Q: What are the two sequences?

A: The target is phosphoglycerate mutase from an Acidimicrobiaceae bacterium: MAATLIIFVRHGKTPTTGTKLPGRAPNLHLSNEGKSQAEIVAKEIENSSSSFLGSKVSAVYASPMERTQETAKPIAKTLNLRLRTLQGLNECDFGDWTGRRLRDLSKLKSWSIIQKQPSSFRFPNGESFTEMQNRMQKTVDKILERHPGETVVCVSHADPIKAILASAVGTPLDLFQRIVVGPCSTSVVLYTKERPLVLTLNSNGNFNGSLSS

The starting design is a 94-residue minibinder: SEIEDFLEDLMEEFLDDLSDEGQDKEKLVNSYMRYAEQMVEYLLKEEGKDDEELLKEVRELIEELKEKLLNGDDDEVEELFKEFRDEMMALIKR

Q: Where do they meet?

A: Acidic residues on the binder's first helix face the target's R82, K142 and R146. Its second helix lies across the target's Q87 and the stretch from P64 to K73. All structures and binding effects here are computed, not measured. Each mutant is compared with the parent, the best design so far.

Q: Characterise the binding outcome of D20E/Y35R/Q38N.

A: Greatly impaired binding is predicted, with no reliable placement on the target. In the parent, loop residue D20 pairs with target K138. On helix 2, Y35 hydrogen-bonds to target R24 and Q87, and Q38 to target E66. An arginine near the target's R24 may be repelled, but the three effects cannot be separated.

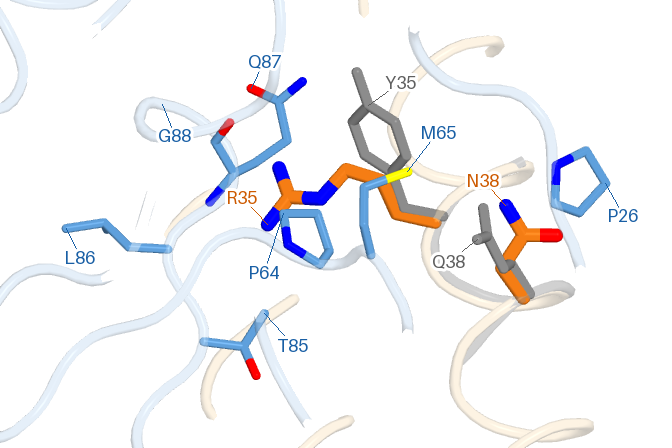
Y35R and Q38N laid onto the parent's pose near target P26, P64 and Q87, with old side chains gray, new ones orange and target residues blue. Throughout, dashed lines are the polar contacts of just the one model drawn; the discussion ignores those that don't recur across predictions.

Q: Is E13N/D20E/Y32W a weaker or stronger partner?

A: Much weaker, the prediction suggests, and its position is uncertain. E13N removes the charge that pairs helix 1 with target K142 and R146, while Y32W puts a larger ring beside target Q87. D20E recurs, making it a suspect, though only that.

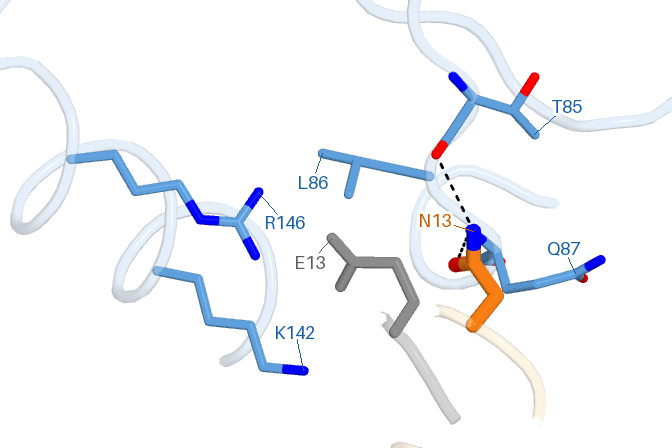
E13N with target T85, L86, Q87, K142 and R146.

Q: After E13N/K27R/R34Q, does binding go down?

A: No, it is predicted to go up, and this becomes the parent. N13 gives up the glutamate's salt bridges, but still rests against target L86 and hydrogen-bonds to the target's T85 backbone. A short amide plausibly suits that exposed strand. On helix 2, neither R27 nor Q34 makes a lasting contact, although the unfavorable approach of K27 to target R122 is gone. E13N alone probably does not explain the previous result.

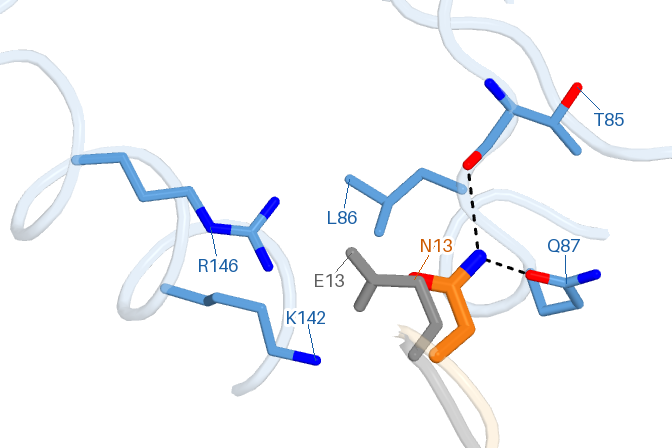
E13N beside target T85, L86, K142 and R146.

Q: Characterise the outcome of D9G/Y42N.

A: Severely impaired binding in the model, which finds no convincing arrangement. The parent's D9, on helix 1, pairs with target R82 and R84 and bonds to the target's T85 backbone. Glycine offers no such side chain and tends to loosen helices. Y42N also removes a helix 2 ring that covers target H29, E66 and E70.

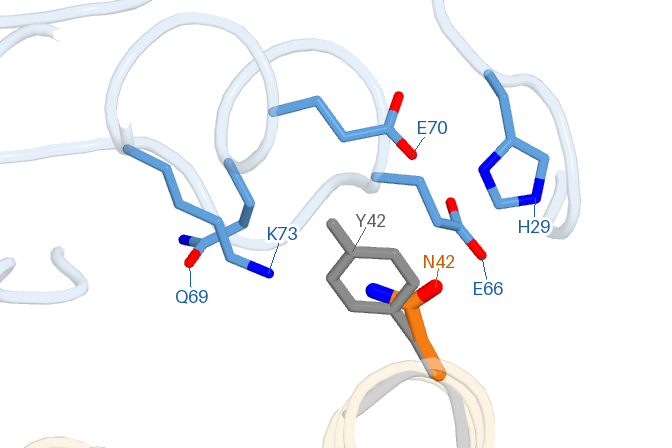
Y42N laid onto the parent's pose near target H29, E66, E70 and K73.

Q: Is Y42F/L43Y/I92V weaker or stronger?

A: Stronger, by prediction, so all three carry forward. F42 loses the hydrogen bond to target K73 but keeps the ring's other contacts and adds target Q69, suggesting the hydroxyl is dispensable. L43 only grazes target K73, whereas Y43 hydrogen-bonds to target Q69. Position 92, on helix 4, stays out of the interface. The gain comes despite binder D9 and E12 losing salt bridges to target R84.

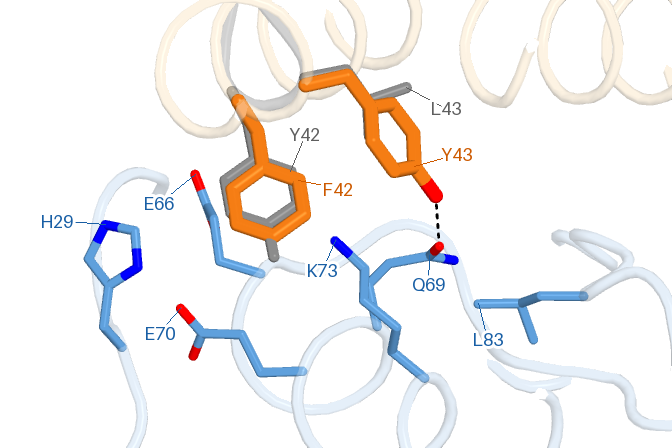
Y42F and L43Y with target H29, E66, Q69, E70 and K73.

Q: Does binding drop with D9V/D16T/F42L?

A: Yes, the predicted drop is large, and no dependable complex emerges. Valine cannot reproduce D9's bonds to target R82 and T85. D16T removes the helix 1 charge facing target K142, and F42L replaces the flat ring with a smaller, branched group. Any of these could contribute.

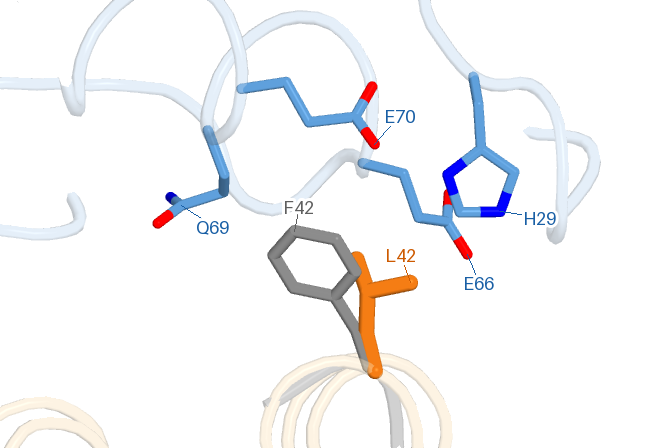
F42L laid onto the parent's pose near target H29, E66, Q69 and E70.

Q: Characterise binding for F6L/D9E/M39F.

A: Greatly impaired, as computed, with the docking left unresolved. F6L shrinks the helix 1 side chain touching target T85. M39F puts a rigid ring where a flexible helix 2 residue fits against target P64, M65, E66 and Q69. D9E keeps the charge, but its extra length might spoil the bond to the target's T85 backbone.

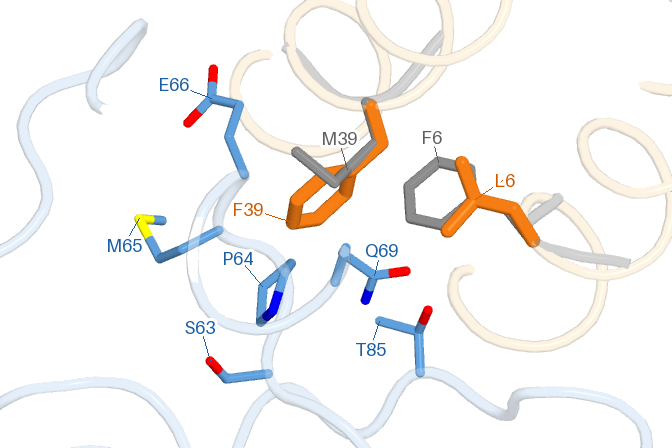
M39F and F6L laid onto the parent's pose near target P64, M65, Q69 and T85.

Q: Is D9T/Y43N a weaker or stronger partner?

A: Far weaker, it appears from the model, which cannot place it with confidence. Threonine lacks the charge for target R82, and asparagine is probably too short to keep Y43's bond to target Q69.

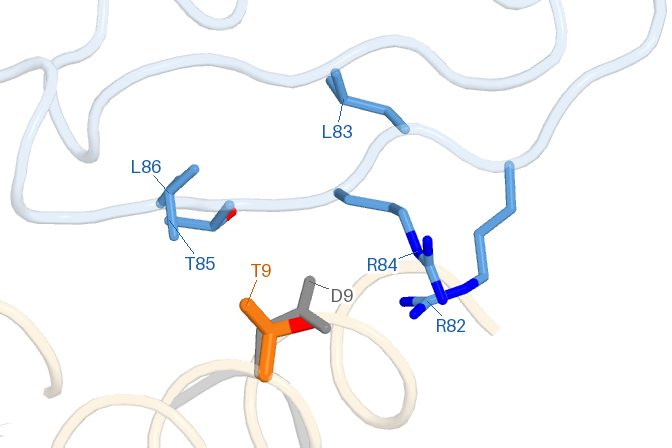
D9T laid onto the parent's pose beside target R82, R84 and T85.

Q: With E12W/Y32N/M39L, does binding go down?

A: No, predicted binding rises, giving a new parent. N32 hydrogen-bonds to target Q87, which the tyrosine simply leans against. L39 keeps the methionine's contacts except target M65, so a nonaromatic hydrophobic residue seems to fit. Position 12, on helix 1, has no stable contact before or after. Elsewhere, binder N13 gains a bond to the target's Q87 backbone, and binder Y35 switches a hydrogen bond from target R24 to N90. No single mutation can be credited.

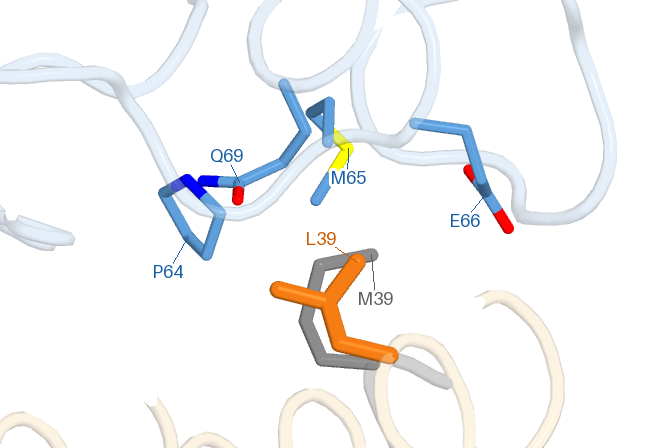
M39L with target P64, M65, E66 and Q69.

Q: Characterise the outcome of N32Y/Y35S.

A: Improved binding is predicted, and this becomes the parent. The restored Y32 lies against target Q87 again. S35 gives up the ring's contacts with target M65 and N90, but still touches target P64 and hydrogen-bonds to target Q87. Binder S31 gains bonds to target R24 and Q87, so the smaller residue may let helix 2 settle closer. Binder N13 loses its bond to the target's T85 backbone.

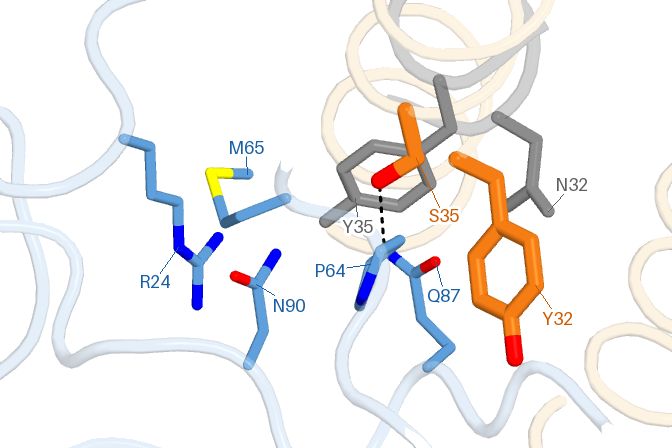
Y35S and N32Y with target R24, P64, Q87 and N90.

Q: Is W12E/Q38T weaker or stronger?

A: Apparently neither in the prediction, so the parent stays. Position 12 remains clear of the target. Q38 touches target P26 and M65 and hydrogen-bonds to target E66, while T38 merely touches E66. The contacts do not explain why that loss costs so little.

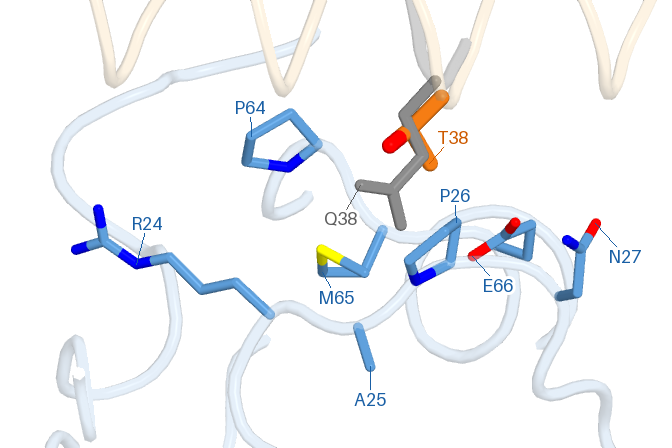
Q38T with target P26, M65 and E66.

Q: Does D17Y/Y32L/Q38N lower binding?

A: Yes, it is expected to fall. On helix 1, D17 loses its salt bridge to target K142, although the tyrosine bonds to target T139 and the target's G88 backbone. L32 still meets target Q87, and N38 touches only target P26. Since shortening Q38 appears tolerable with threonine, the lost charge is a reasonable suspect.

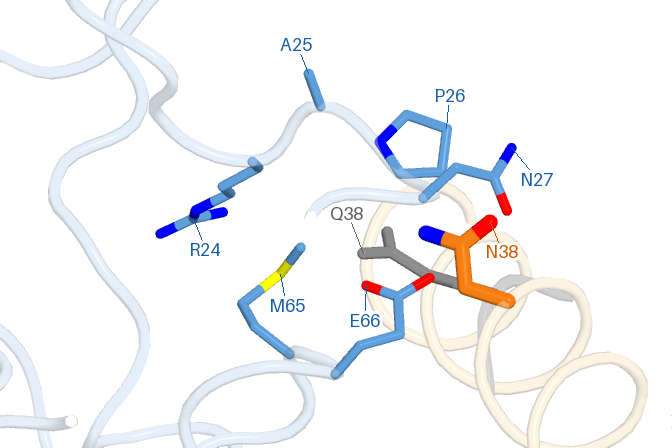
Q38N with target P26, M65 and E66.

Q: Characterise binding for F6S/D17Y/Y32Q.

A: Impaired binding, as modelled. Y17 makes the same trade of a salt bridge for hydrogen bonds. S6 hardly reaches target T85 and Q32 only brushes target Q87, so two aromatic contacts fade as well.

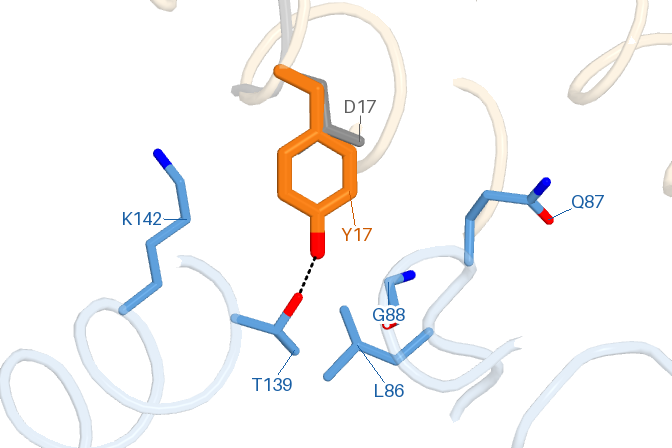
D17Y with target G88, T139 and K142.

Q: Is W12E/Q38T/K93N a weaker or stronger partner?

A: Neither, it appears from the computation, and the parent is kept. T38 again touches just target E66. The only addition to W12E/Q38T is K93N, on helix 4 and outside the interface, so that mutation looks neutral.

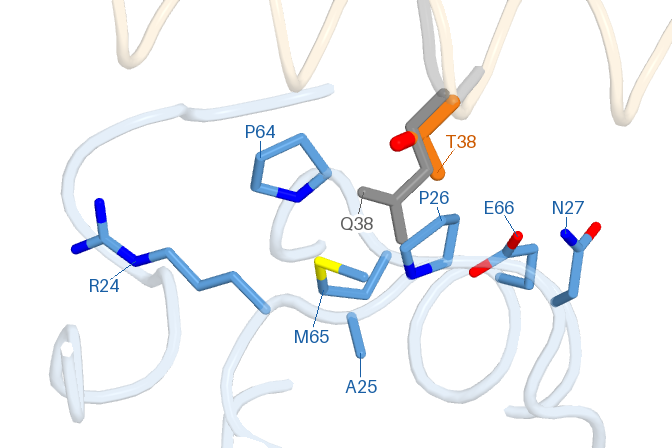
Q38T near target P26, M65 and E66.

Q: After N13T/D17Y/R27Y, does binding go down?

A: Yes, the prediction has it falling. T13 has only slight contact with target L86 and Q87 and loses the backbone bond. Y17 bonds to target T139 but lacks the pairing with target K142. In this parent, R27 sits near target R122 yet pairs with target E131 and bonds to the target's G126 backbone. Y27 exchanges these for contact with target D93. Every D17Y mutant so far is predicted weaker, which hints that the acid matters.

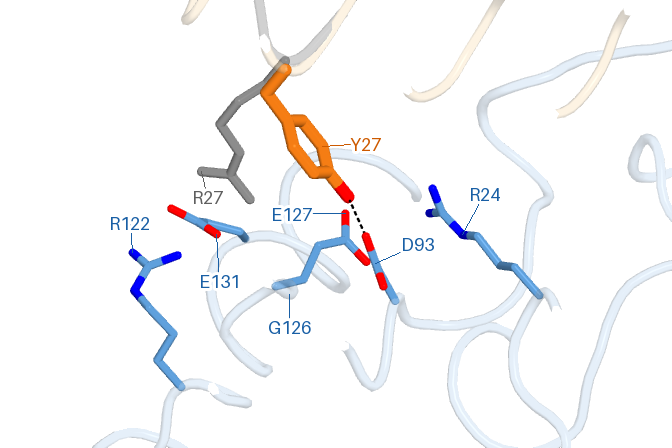
R27Y with target D93, R122, G126 and E131.

Q: Characterise the outcome of F6Y/F42N/E46P.

A: Impaired binding is predicted. Y6 only skims target T85 and nearby residues. N42 keeps target E66 but loses the ring's contacts with target H29 and E70. P46 ends an unfavorable approach to target E70, but forfeits the salt bridge to target K73 and may distort helix 2. Binder Y43 also loses its bond to target Q69.

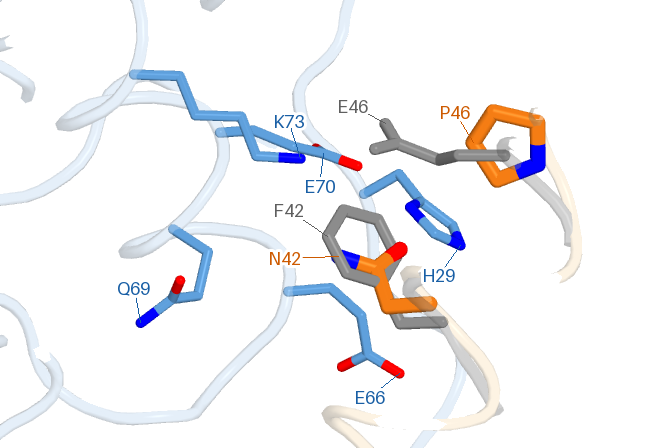
F42N and E46P with target H29, E66, E70 and K73.

Q: Is D5E/D9N/E21Q weaker or stronger?

A: Much weaker, according to the model. N9 keeps the bond to the target's T85 backbone but loses the salt bridge to target R82. Binder N13 shifts from target L86 and Q87 to the T85 backbone. D5 on helix 1 and E21 in the loop lose only marginal contacts, with target R82 and K138 respectively. D9's charge is therefore the likeliest cause, though it is not changed alone.

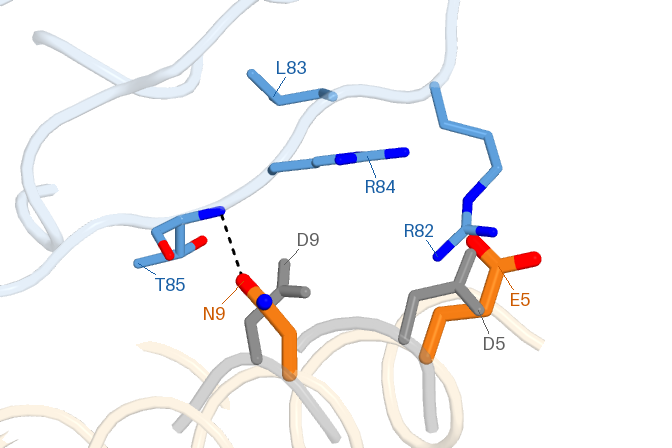
D9N and D5E with target R82, R84 and T85.

Q: Which design is best overall?

A: The parent produced by N32Y/Y35S, which has a confidently modelled interface and is predicted to bind far better than the start. It carries E12W/E13N/K27R/R34Q/Y35S/M39L/Y42F/L43Y/I92V, with Y32 restored: SEIEDFLEDLMWNFLDDLSDEGQDKERLVNSYMQSAEQLVEFYLKEEGKDDEELLKEVRELIEELKEKLLNGDDDEVEELFKEFRDEMMALVKR

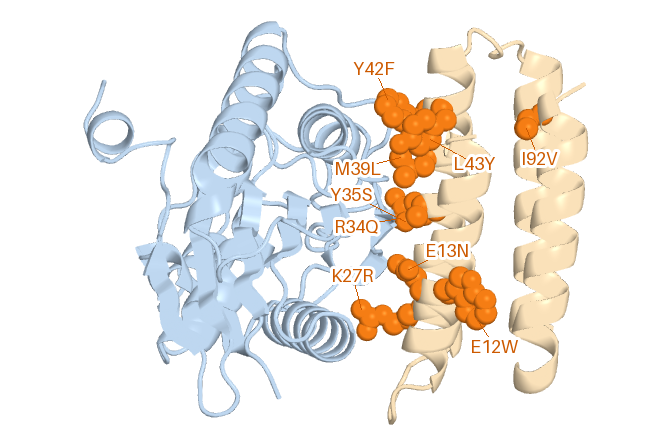
The final complex, with the target pale blue, the binder pale orange and side chains that differ from the start as orange spheres.

Q: What does this target want from a binder?

A: The predictions favor aspartate at binder position 9, reaching both target R82 and the T85 backbone. Every mutant replacing it fares far worse, even with glutamate or asparagine. They also favor F6 against target T85, a short amide at 13 beside target L86 and Q87, and acids at 16, 17 and 20 facing target K142 and R146.

On helix 2, they favor R27 toward target E131, small hydroxyls at 31 and 35 around target Q87, and leucine at 39 against target P64. F42 covers target H29, E66 and E70, Y43 bonds to target Q69, and E46 pairs with target K73. Tyrosine or asparagine can serve at 32, while 12 and 93 look tolerant and 38 accepts threonine.

They argue against trading D17 for tyrosine or removing the ring at 42, and more tentatively against D20E, arginine at 35 or phenylalanine at 39. Because the mutations come in groups, these preferences remain inferences.